# Antibody substitutions at the surface of a bacterial growth inhibitor

The surface covered by this antibody Fv lay on a bacterial growth inhibitor. It spanned strands bearing basic residues and leucines, a short stretch of helix with the loop that followed it, and the amino-terminal tail.

Target sequence: MTSYKQRDIVLVDFGFSEETGSKKRPALIISSEDYHQSRHDVIVMAITSNVKRTFVGDTRIDEWKTAGLLYPSLVAGIIRTIKHTMVIRKLGVLAQHDFQKVSNSIKKVINL

Starting Fv: VH: QVQLQESGPGLVKPSETLSLTCTVSGFSIKDYLWHWVRQAPGKGLEWLGVIDGKGSTEYNTPFTSRLTISVDTSKNQFSLKLSSVTAADTAVYYCAREGQLALDHWGQGTLVTVSS VL: EIVLTQSPDFQSVTPKEKVTITCRASQSVNIYFHWYQQKPDQSPKLLIKHATTLESGIPSRFSGSGSGTDFTLTINSLEAEDAATYYCQQSLSYPFTFGQGTKLEIK

In silico complex, binder last:
Amino acid sequence: MTSYKQRDIVLVDFGFSEETGSKKRPALIISSEDYHQSRHDVIVMAITSNVKRTFVGDTRIDEWKTAGLLYPSLVAGIIRTIKHTMVIRKLGVLAQHDFQKVSNSIKKVINL
Amino acid sequence: QVQLQESGPGLVKPSETLSLTCTVSGFSIKDYLWHWVRQAPGKGLEWLGVIDGKGSTEYNTPFTSRLTISVDTSKNQFSLKLSSVTAADTAVYYCAREGQLALDHWGQGTLVTVSS
Amino acid sequence: EIVLTQSPDFQSVTPKEKVTITCRASQSVNIYFHWYQQKPDQSPKLLIKHATTLESGIPSRFSGSGSGTDFTLTINSLEAEDAATYYCQQSLSYPFTFGQGTKLEIK
Repeated sequence: MTSYKQRDIVLVDFGFSEETGSKKRPALIISSEDYHQSRHDVIVMAITSNVKRTFVGDTRIDEWKTAGLLYPSLVAGIIRTIKHTMVIRKLGVLAQHDFQKVSNSIKKVINL
Repeated sequence: QVQLQESGPGLVKPSETLSLTCTVSGFSIKDYLWHWVRQAPGKGLEWLGVIDGKGSTEYNTPFTSRLTISVDTSKNQFSLKLSSVTAADTAVYYCAREGQLALDHWGQGTLVTVSS
Repeated sequence: EIVLTQSPDFQSVTPKEKVTITCRASQSVNIYFHWYQQKPDQSPKLLIKHATTLESGIPSRFSGSGSGTDFTLTINSLEAEDAATYYCQQSLSYPFTFGQGTKLEIK
């Protein structure tokens, strides 16, 4: 069972990269509790501190400090399904108004 | 100005349950991660566990069978229960807030003595 | 679990001298690493977060350096009020762990 919920900011082990070996990166949980109860996966969106360049689906985070992030950051329009065992720990919770912006960005990416 | 304050009985009998509450002011308990840390007399700091505003917890391995951390968002409080205590559980108990990955606010601590 | 080992355990120092305290992690903690000061009968106080960032309200004579496994807390010109026990701590993964502490006393 995962203890993670929608709007949680988590640290994820994304595995090996030739640049640095194992990469640990922040991500936003977007999947619902019903999804978590029926699967051993979570759906996340990547978080990056590279805020200078934005793409469709990206959302700047206004309250990044209370979310447990170290730097001004954005939620990238990159959606992944990962195994819950890849989650290292919770870092914080995204503020509701920031999550509303992410929800709107997802609609643009998926055209809902 | 005190923003976190521990409260609860200072004396607990062996085999009983140690129960503490941390009252939080100046912050919404829903916005952060909340920790319990203890310090036996003359010893170092020992992390016990963490809870978020939704009630999700993680406990230090030695305590998983005895420790319960809970949150009451309507009172802006979180609590600790440690069952089956012994003299080894005598310590100062601190509540703390985690902000940006560091324990940036601490309560003043409360001594709990386990004695007959 | 990640073990943090501080050095020295104890140091008796003269005011205005430079003090260096080290902490070694059993595996990399990147910058998820912090220093705390605890004066007698008081709660721990955050001094340095993220290995090098001085917490608001902490005097500039305190500084932190290092990343990964080897970290240093420096007090550049010791003041009498700096007599305390200092703890390092990692927050990369649970359980959170602390170093055993370094007690500084004034001669």

Nothing was measured in a laboratory; structures and outcomes alike were computed. Antibody residues are marked HC for the heavy chain or LC for the light chain, and numbering runs sequentially along each chain.

In the starting model, HC E98 and HC D52 formed salt bridges with target R89 and K90, respectively. Nonpolar side chains covered target L70 and L91, while the second heavy-chain binding loop, CDR-H2, met the tail.

## Round 1: LC Y32→W

LC Y32, in CDR-L1, only grazed target L11 and L70. Replacing it with tryptophan was a large loss for predicted binding. The complex could no longer be modelled with confidence, perhaps because the larger ring system lacked room. Tyrosine stayed.

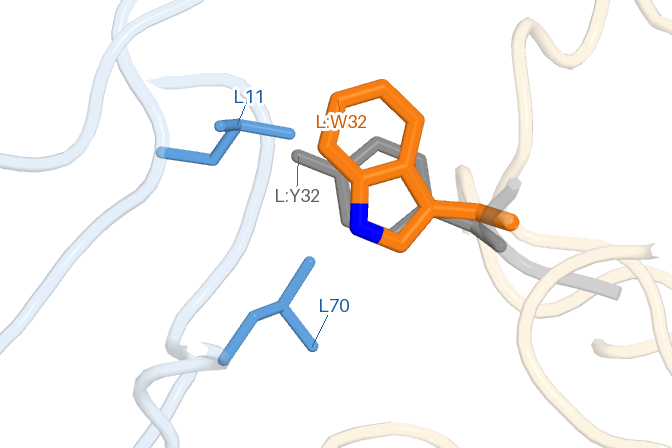
LC Y32→W beside target L11 and L70, with the old side chain in gray, the new one in orange and target residues in blue. Throughout, dashed lines are the polar contacts of just the one model drawn; a bond that most other predictions lack is treated as absent in the text.

## Round 2: HC K30→S

HC K30, in CDR-H1, had no lasting contact with the target. Taken on its own, serine appeared neutral for predicted binding and was not kept. It made no stable contact either, which suggested that length and charge mattered little here.

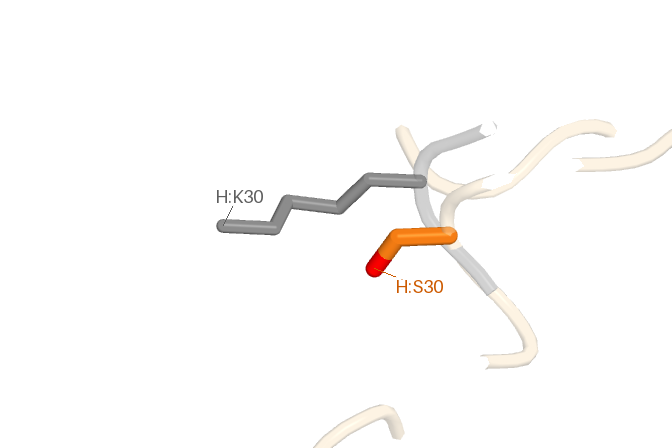
HC K30→S, with no target residue near enough to be drawn.

## Round 3: LC N30→D

LC N30, in CDR-L1, also lacked a steady partner. The aspartate variant was predicted to gain affinity and became the best design so far.

Aspartate formed no persistent contact itself, although HC S56 and HC T57 gained hydrogen bonds to target T2 elsewhere. The added negative charge may have suited the basic surface at long range, but no local contact explained the gain.

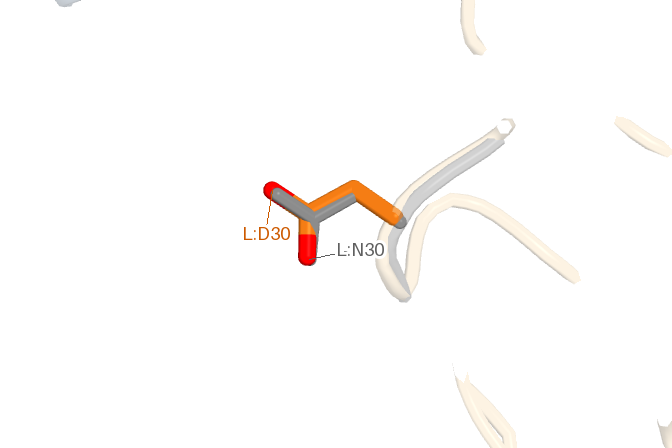
LC N30→D, with no target residue within drawing distance.

## Round 4: HC K54→D

HC K54, in CDR-H2, lay against target K5, hydrogen-bonded to the backbone of target Q6 and formed a salt bridge with target D8. Reversing its charge was a non-event for predicted binding, and lysine remained.

Aspartate gave up the links to target Q6 and D8 but formed a salt bridge with target K5. HC D52 also ceased to sit near the like charge of target D8. These changes plausibly cancelled out.

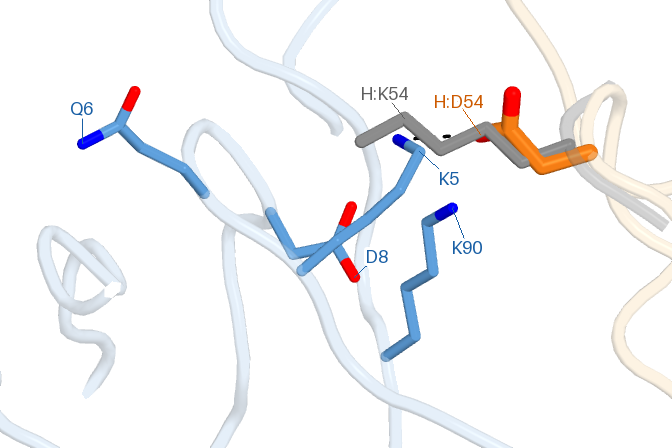
HC K54→D among target K5, Q6, D8 and K90.

## Round 5: HC L33→V

HC L33, in CDR-H1, rested against target K90. By itself, valine appeared to disfavor modelled binding strongly, and it was dropped. No reliable arrangement of the complex emerged. Being shorter and branched nearer the backbone, valine may have failed to reach the nonpolar stem of the target lysine.

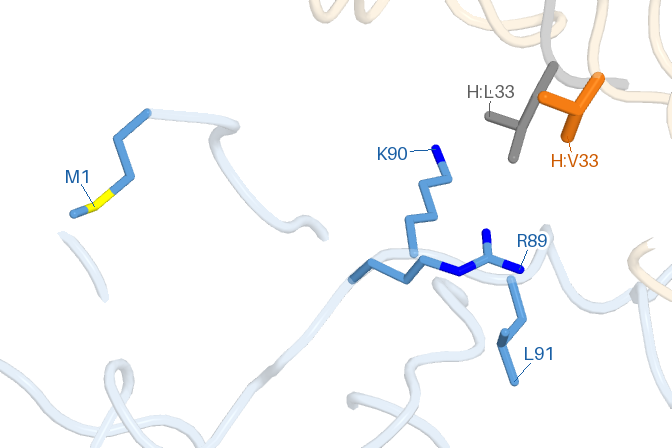
HC L33→V with target M1, R89, K90 and L91.

## Round 6: HC D52→W

HC D52, in CDR-H2, touched target M1 and formed a salt bridge with target K90, while lying near the like charge of target D8. The tryptophan variant was predicted to lose much affinity, so aspartate stayed.

The Fv's placement became uncertain. Tryptophan could not pair with the lysine's charge, and its bulk probably crowded the target's tail.

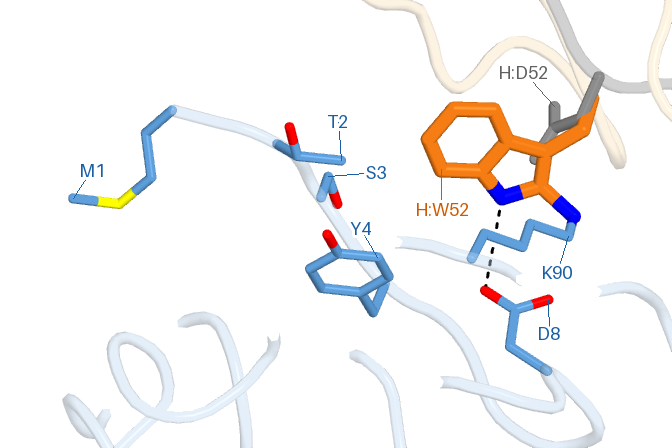
HC D52→W near target M1, T2, S3, Y4, D8 and K90.

## Round 7: HC L101→S

HC L101, in CDR-H3, nestled against target L70 and L91. Serine was a large gain for predicted binding and was carried forward alongside LC D30.

The nonpolar contacts gave way to a hydrogen bond with target R89, and some links between CDR-H2 and the target's tail disappeared. A small hydroxyl-bearing side chain probably helped satisfy the arginine's polar head without crowding it, which seemed to outweigh the lost packing.

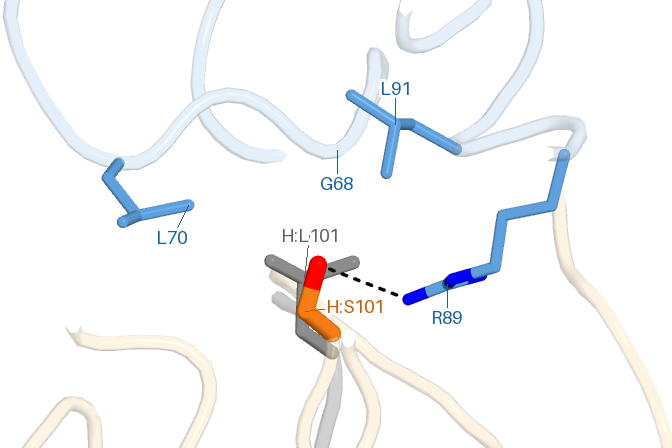
HC L101→S beside target G68, L70, R89 and L91.

## Round 8: HC S101→Y

HC S101, now hydrogen-bonded to target R89, was exchanged for tyrosine. In isolation, this substitution appeared to disfavor computed binding heavily, and serine was retained.

Tyrosine restored contact with target L70 and L91 but lost the bond to the arginine, and HC Q100 parted from target K65. Its hydroxyl presumably lay too far from the backbone to stand in for serine's. As with leucine, covering the nonpolar patch seemed poor compensation.

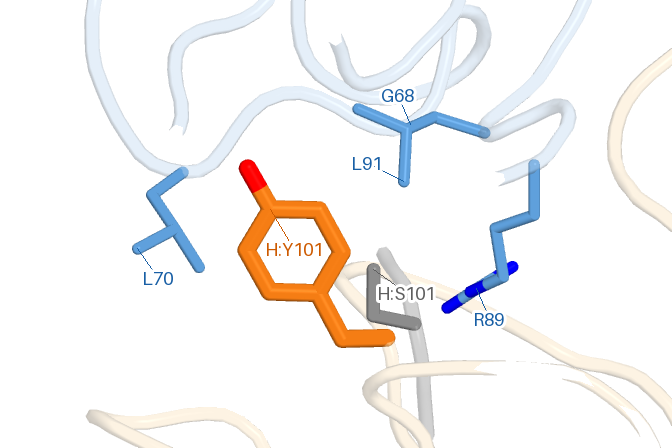
HC S101→Y beside target G68, L70, R89 and L91.

## Round 9: HC E98→Q

HC E98, in CDR-H3, formed a salt bridge with target R89. The glutamine variant was expected to lose a great deal of affinity and was set aside. It yielded no trustworthy model of the complex. Since glutamine has nearly the shape of glutamate, the missing negative charge was the likeliest cause.

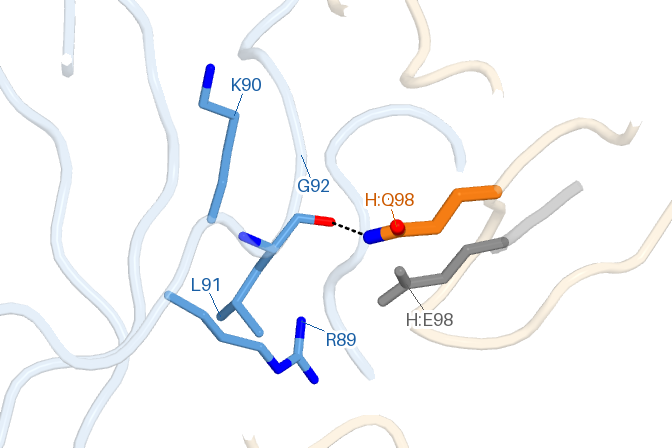
HC E98→Q with target R89, K90, L91 and G92.

## Round 10: LC F96→V

The ring of LC F96, in CDR-L3, lay against target R89. Valine amounted to a loss for predicted binding, so phenylalanine stayed.

Valine had no steady hold on the target, and the hydrogen bond between HC S101 and target R89 also vanished. Aromatic rings associate well with arginine, and this one may have positioned it for its polar partners.

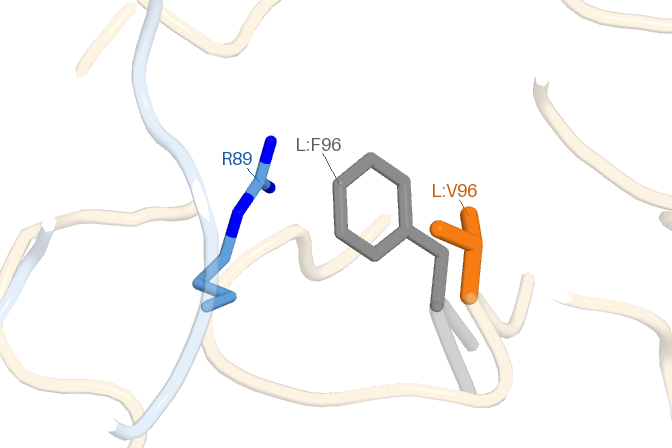
LC F96→V next to target R89.

## Round 11: LC L92→K

LC L92, in CDR-L3, leaned on target K24. Considered alone, lysine appeared to disfavor modelled binding and was not adopted.

It still touched target K24, but now brought like charges together. That repulsion probably outweighed the contacts CDR-H2 gained with target M1 and T2.

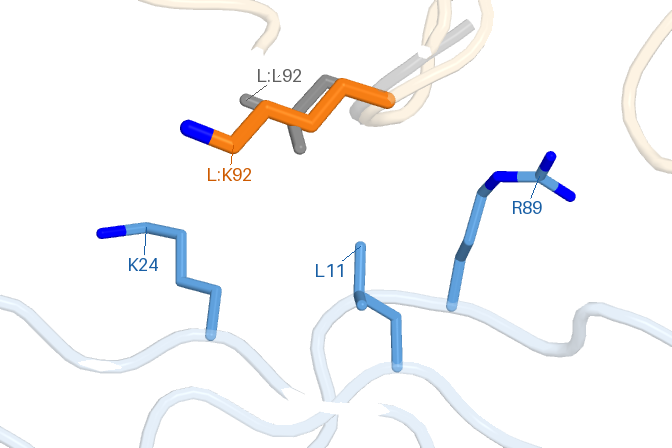
LC L92→K with target L11, K24 and R89.

## Round 12: LC Y94→E

LC Y94, also in CDR-L3, flanked target R89. The glutamate variant was predicted to keep roughly the affinity of the best design so far, which went on unchanged.

Glutamate likewise lay against the arginine, without forming a salt bridge, and CDR-H2 gained contacts with the target's tail. An aromatic ring therefore seemed dispensable here.

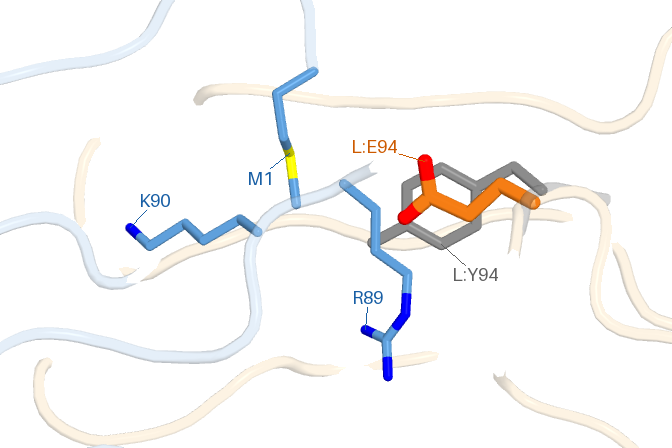
LC Y94→E near target M1, R89 and K90.

## Round 13: HC K54→S

HC K54 still touched target K5 and paired with target D8, but in this design it also lay near the positive charge of target K90. Serine was a gain for predicted binding and joined LC D30 and HC S101.

Serine kept the contact with target K5 while shedding both the salt bridge and the repulsion, and HC T57 regained a backbone hydrogen bond with target T2. A small neutral residue may have suited these mixed charges, where lysine or aspartate could meet repulsion as well as attraction. Aspartate, however, had been tried in an earlier design.

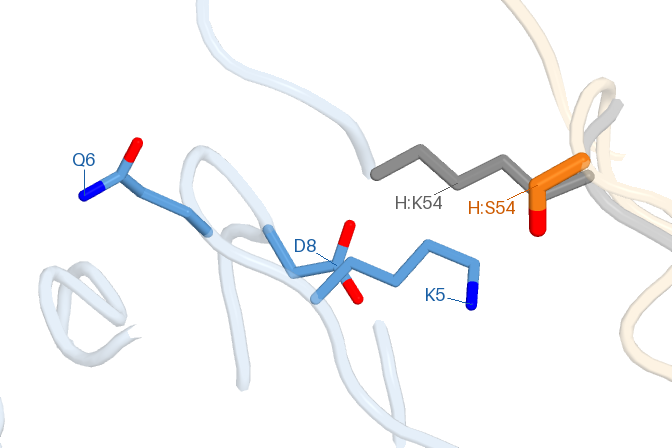
HC K54→S among target K5, Q6 and D8.

## Round 14: LC Y32→M

LC Y32 by now rested on target L11. Taken on its own, methionine appeared neutral for computed binding and was not kept.

It only brushed target R89 and L91, while HC Y32 lost contact with target T66 and HC V50 with target M1. The contacts did not explain the tie, although flexible methionine may have filled a similar space.

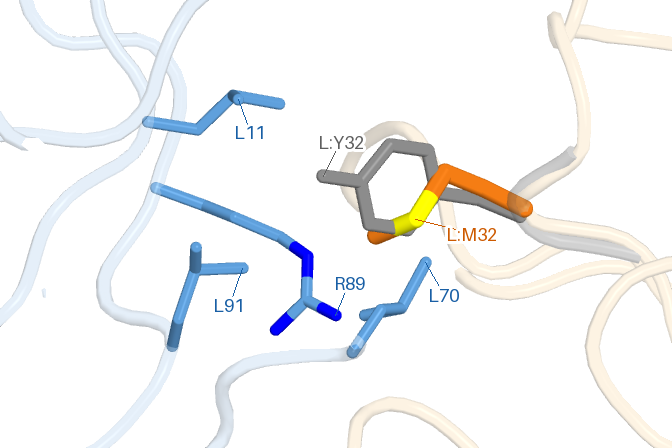
LC Y32→M with target L11, L70, R89 and L91.

## Round 15: LC Y32→T

The same tyrosine, still against target L11, was replaced by threonine. This variant was predicted to lose affinity, and tyrosine again remained.

Threonine made no lasting target contact. Together with the tryptophan and methionine results, this suggested a preferred size range, with threonine too short and tryptophan too bulky.

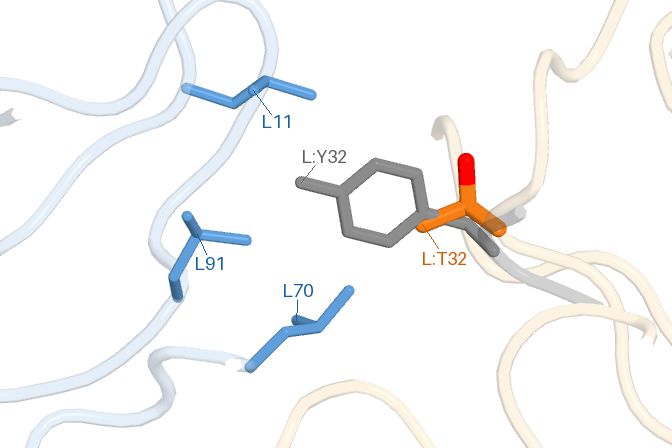
LC Y32→T with target L11, L70 and L91.

## Round 16: HC E58→K

HC E58, in CDR-H2, touched target M1 and hydrogen-bonded to its backbone. Lysine made little difference to predicted binding, and glutamate was retained.

Lysine kept the packing but not the hydrogen bond, and HC V50 lost touch with target M1. Contacts with a possibly mobile chain end may have contributed little.

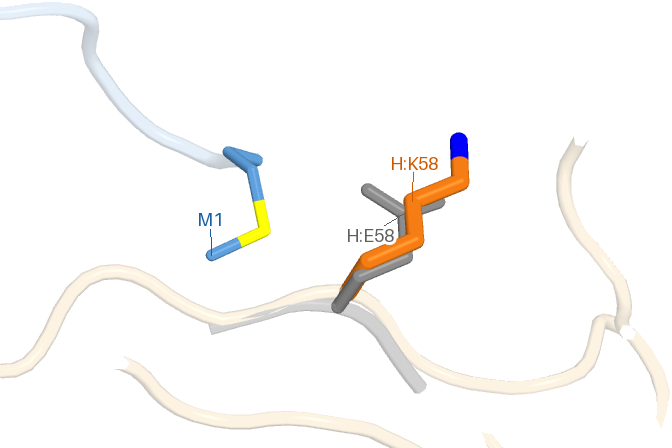
HC E58→K next to target M1.

## The design with LC N30→D/HC L101→S/HC K54→S

The best design overall carried LC N30→D/HC L101→S/HC K54→S. Its interface was modelled with confidence, and its predicted binding ranked far above that of the starting Fv.

Final Fv: VH: QVQLQESGPGLVKPSETLSLTCTVSGFSIKDYLWHWVRQAPGKGLEWLGVIDGSGSTEYNTPFTSRLTISVDTSKNQFSLKLSSVTAADTAVYYCAREGQSALDHWGQGTLVTVSS VL: EIVLTQSPDFQSVTPKEKVTITCRASQSVDIYFHWYQQKPDQSPKLLIKHATTLESGIPSRFSGSGSGTDFTLTINSLEAEDAATYYCQQSLSYPFTFGQGTKLEIK

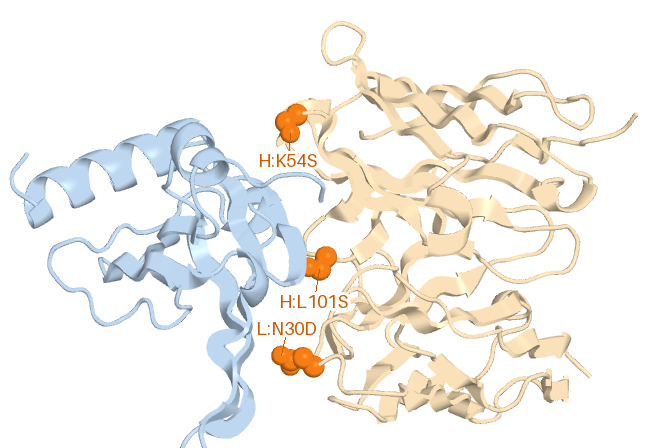
The whole final complex, with the target in pale blue, the binder in pale orange and the side chains that differ from the start as orange spheres.

## What the predictions favored

The modelled interface centered on target R89 and K90. Around the arginine, the predictions favored an acid at HC 98, a small hydrogen-bonding residue at HC 101 and an aromatic ring at LC 96. At the lysine, they favored aspartate at HC 52 and the reach of leucine at HC 33.

Toward the rim, they preferred a small neutral residue at HC 54, aspartate at LC 30, leucine at LC 92, and tyrosine or methionine at LC 32. HC 30, HC 58 and LC 94 tolerated the substitutions tried.

The predictions weighed against removing either central acid, shrinking HC 33, LC 32 or LC 96 to a short branched residue, and placing a positive charge beside target K24. They also disfavored tryptophan at LC 32 and bulk at HC 101, even when that bulk covered the target's leucines.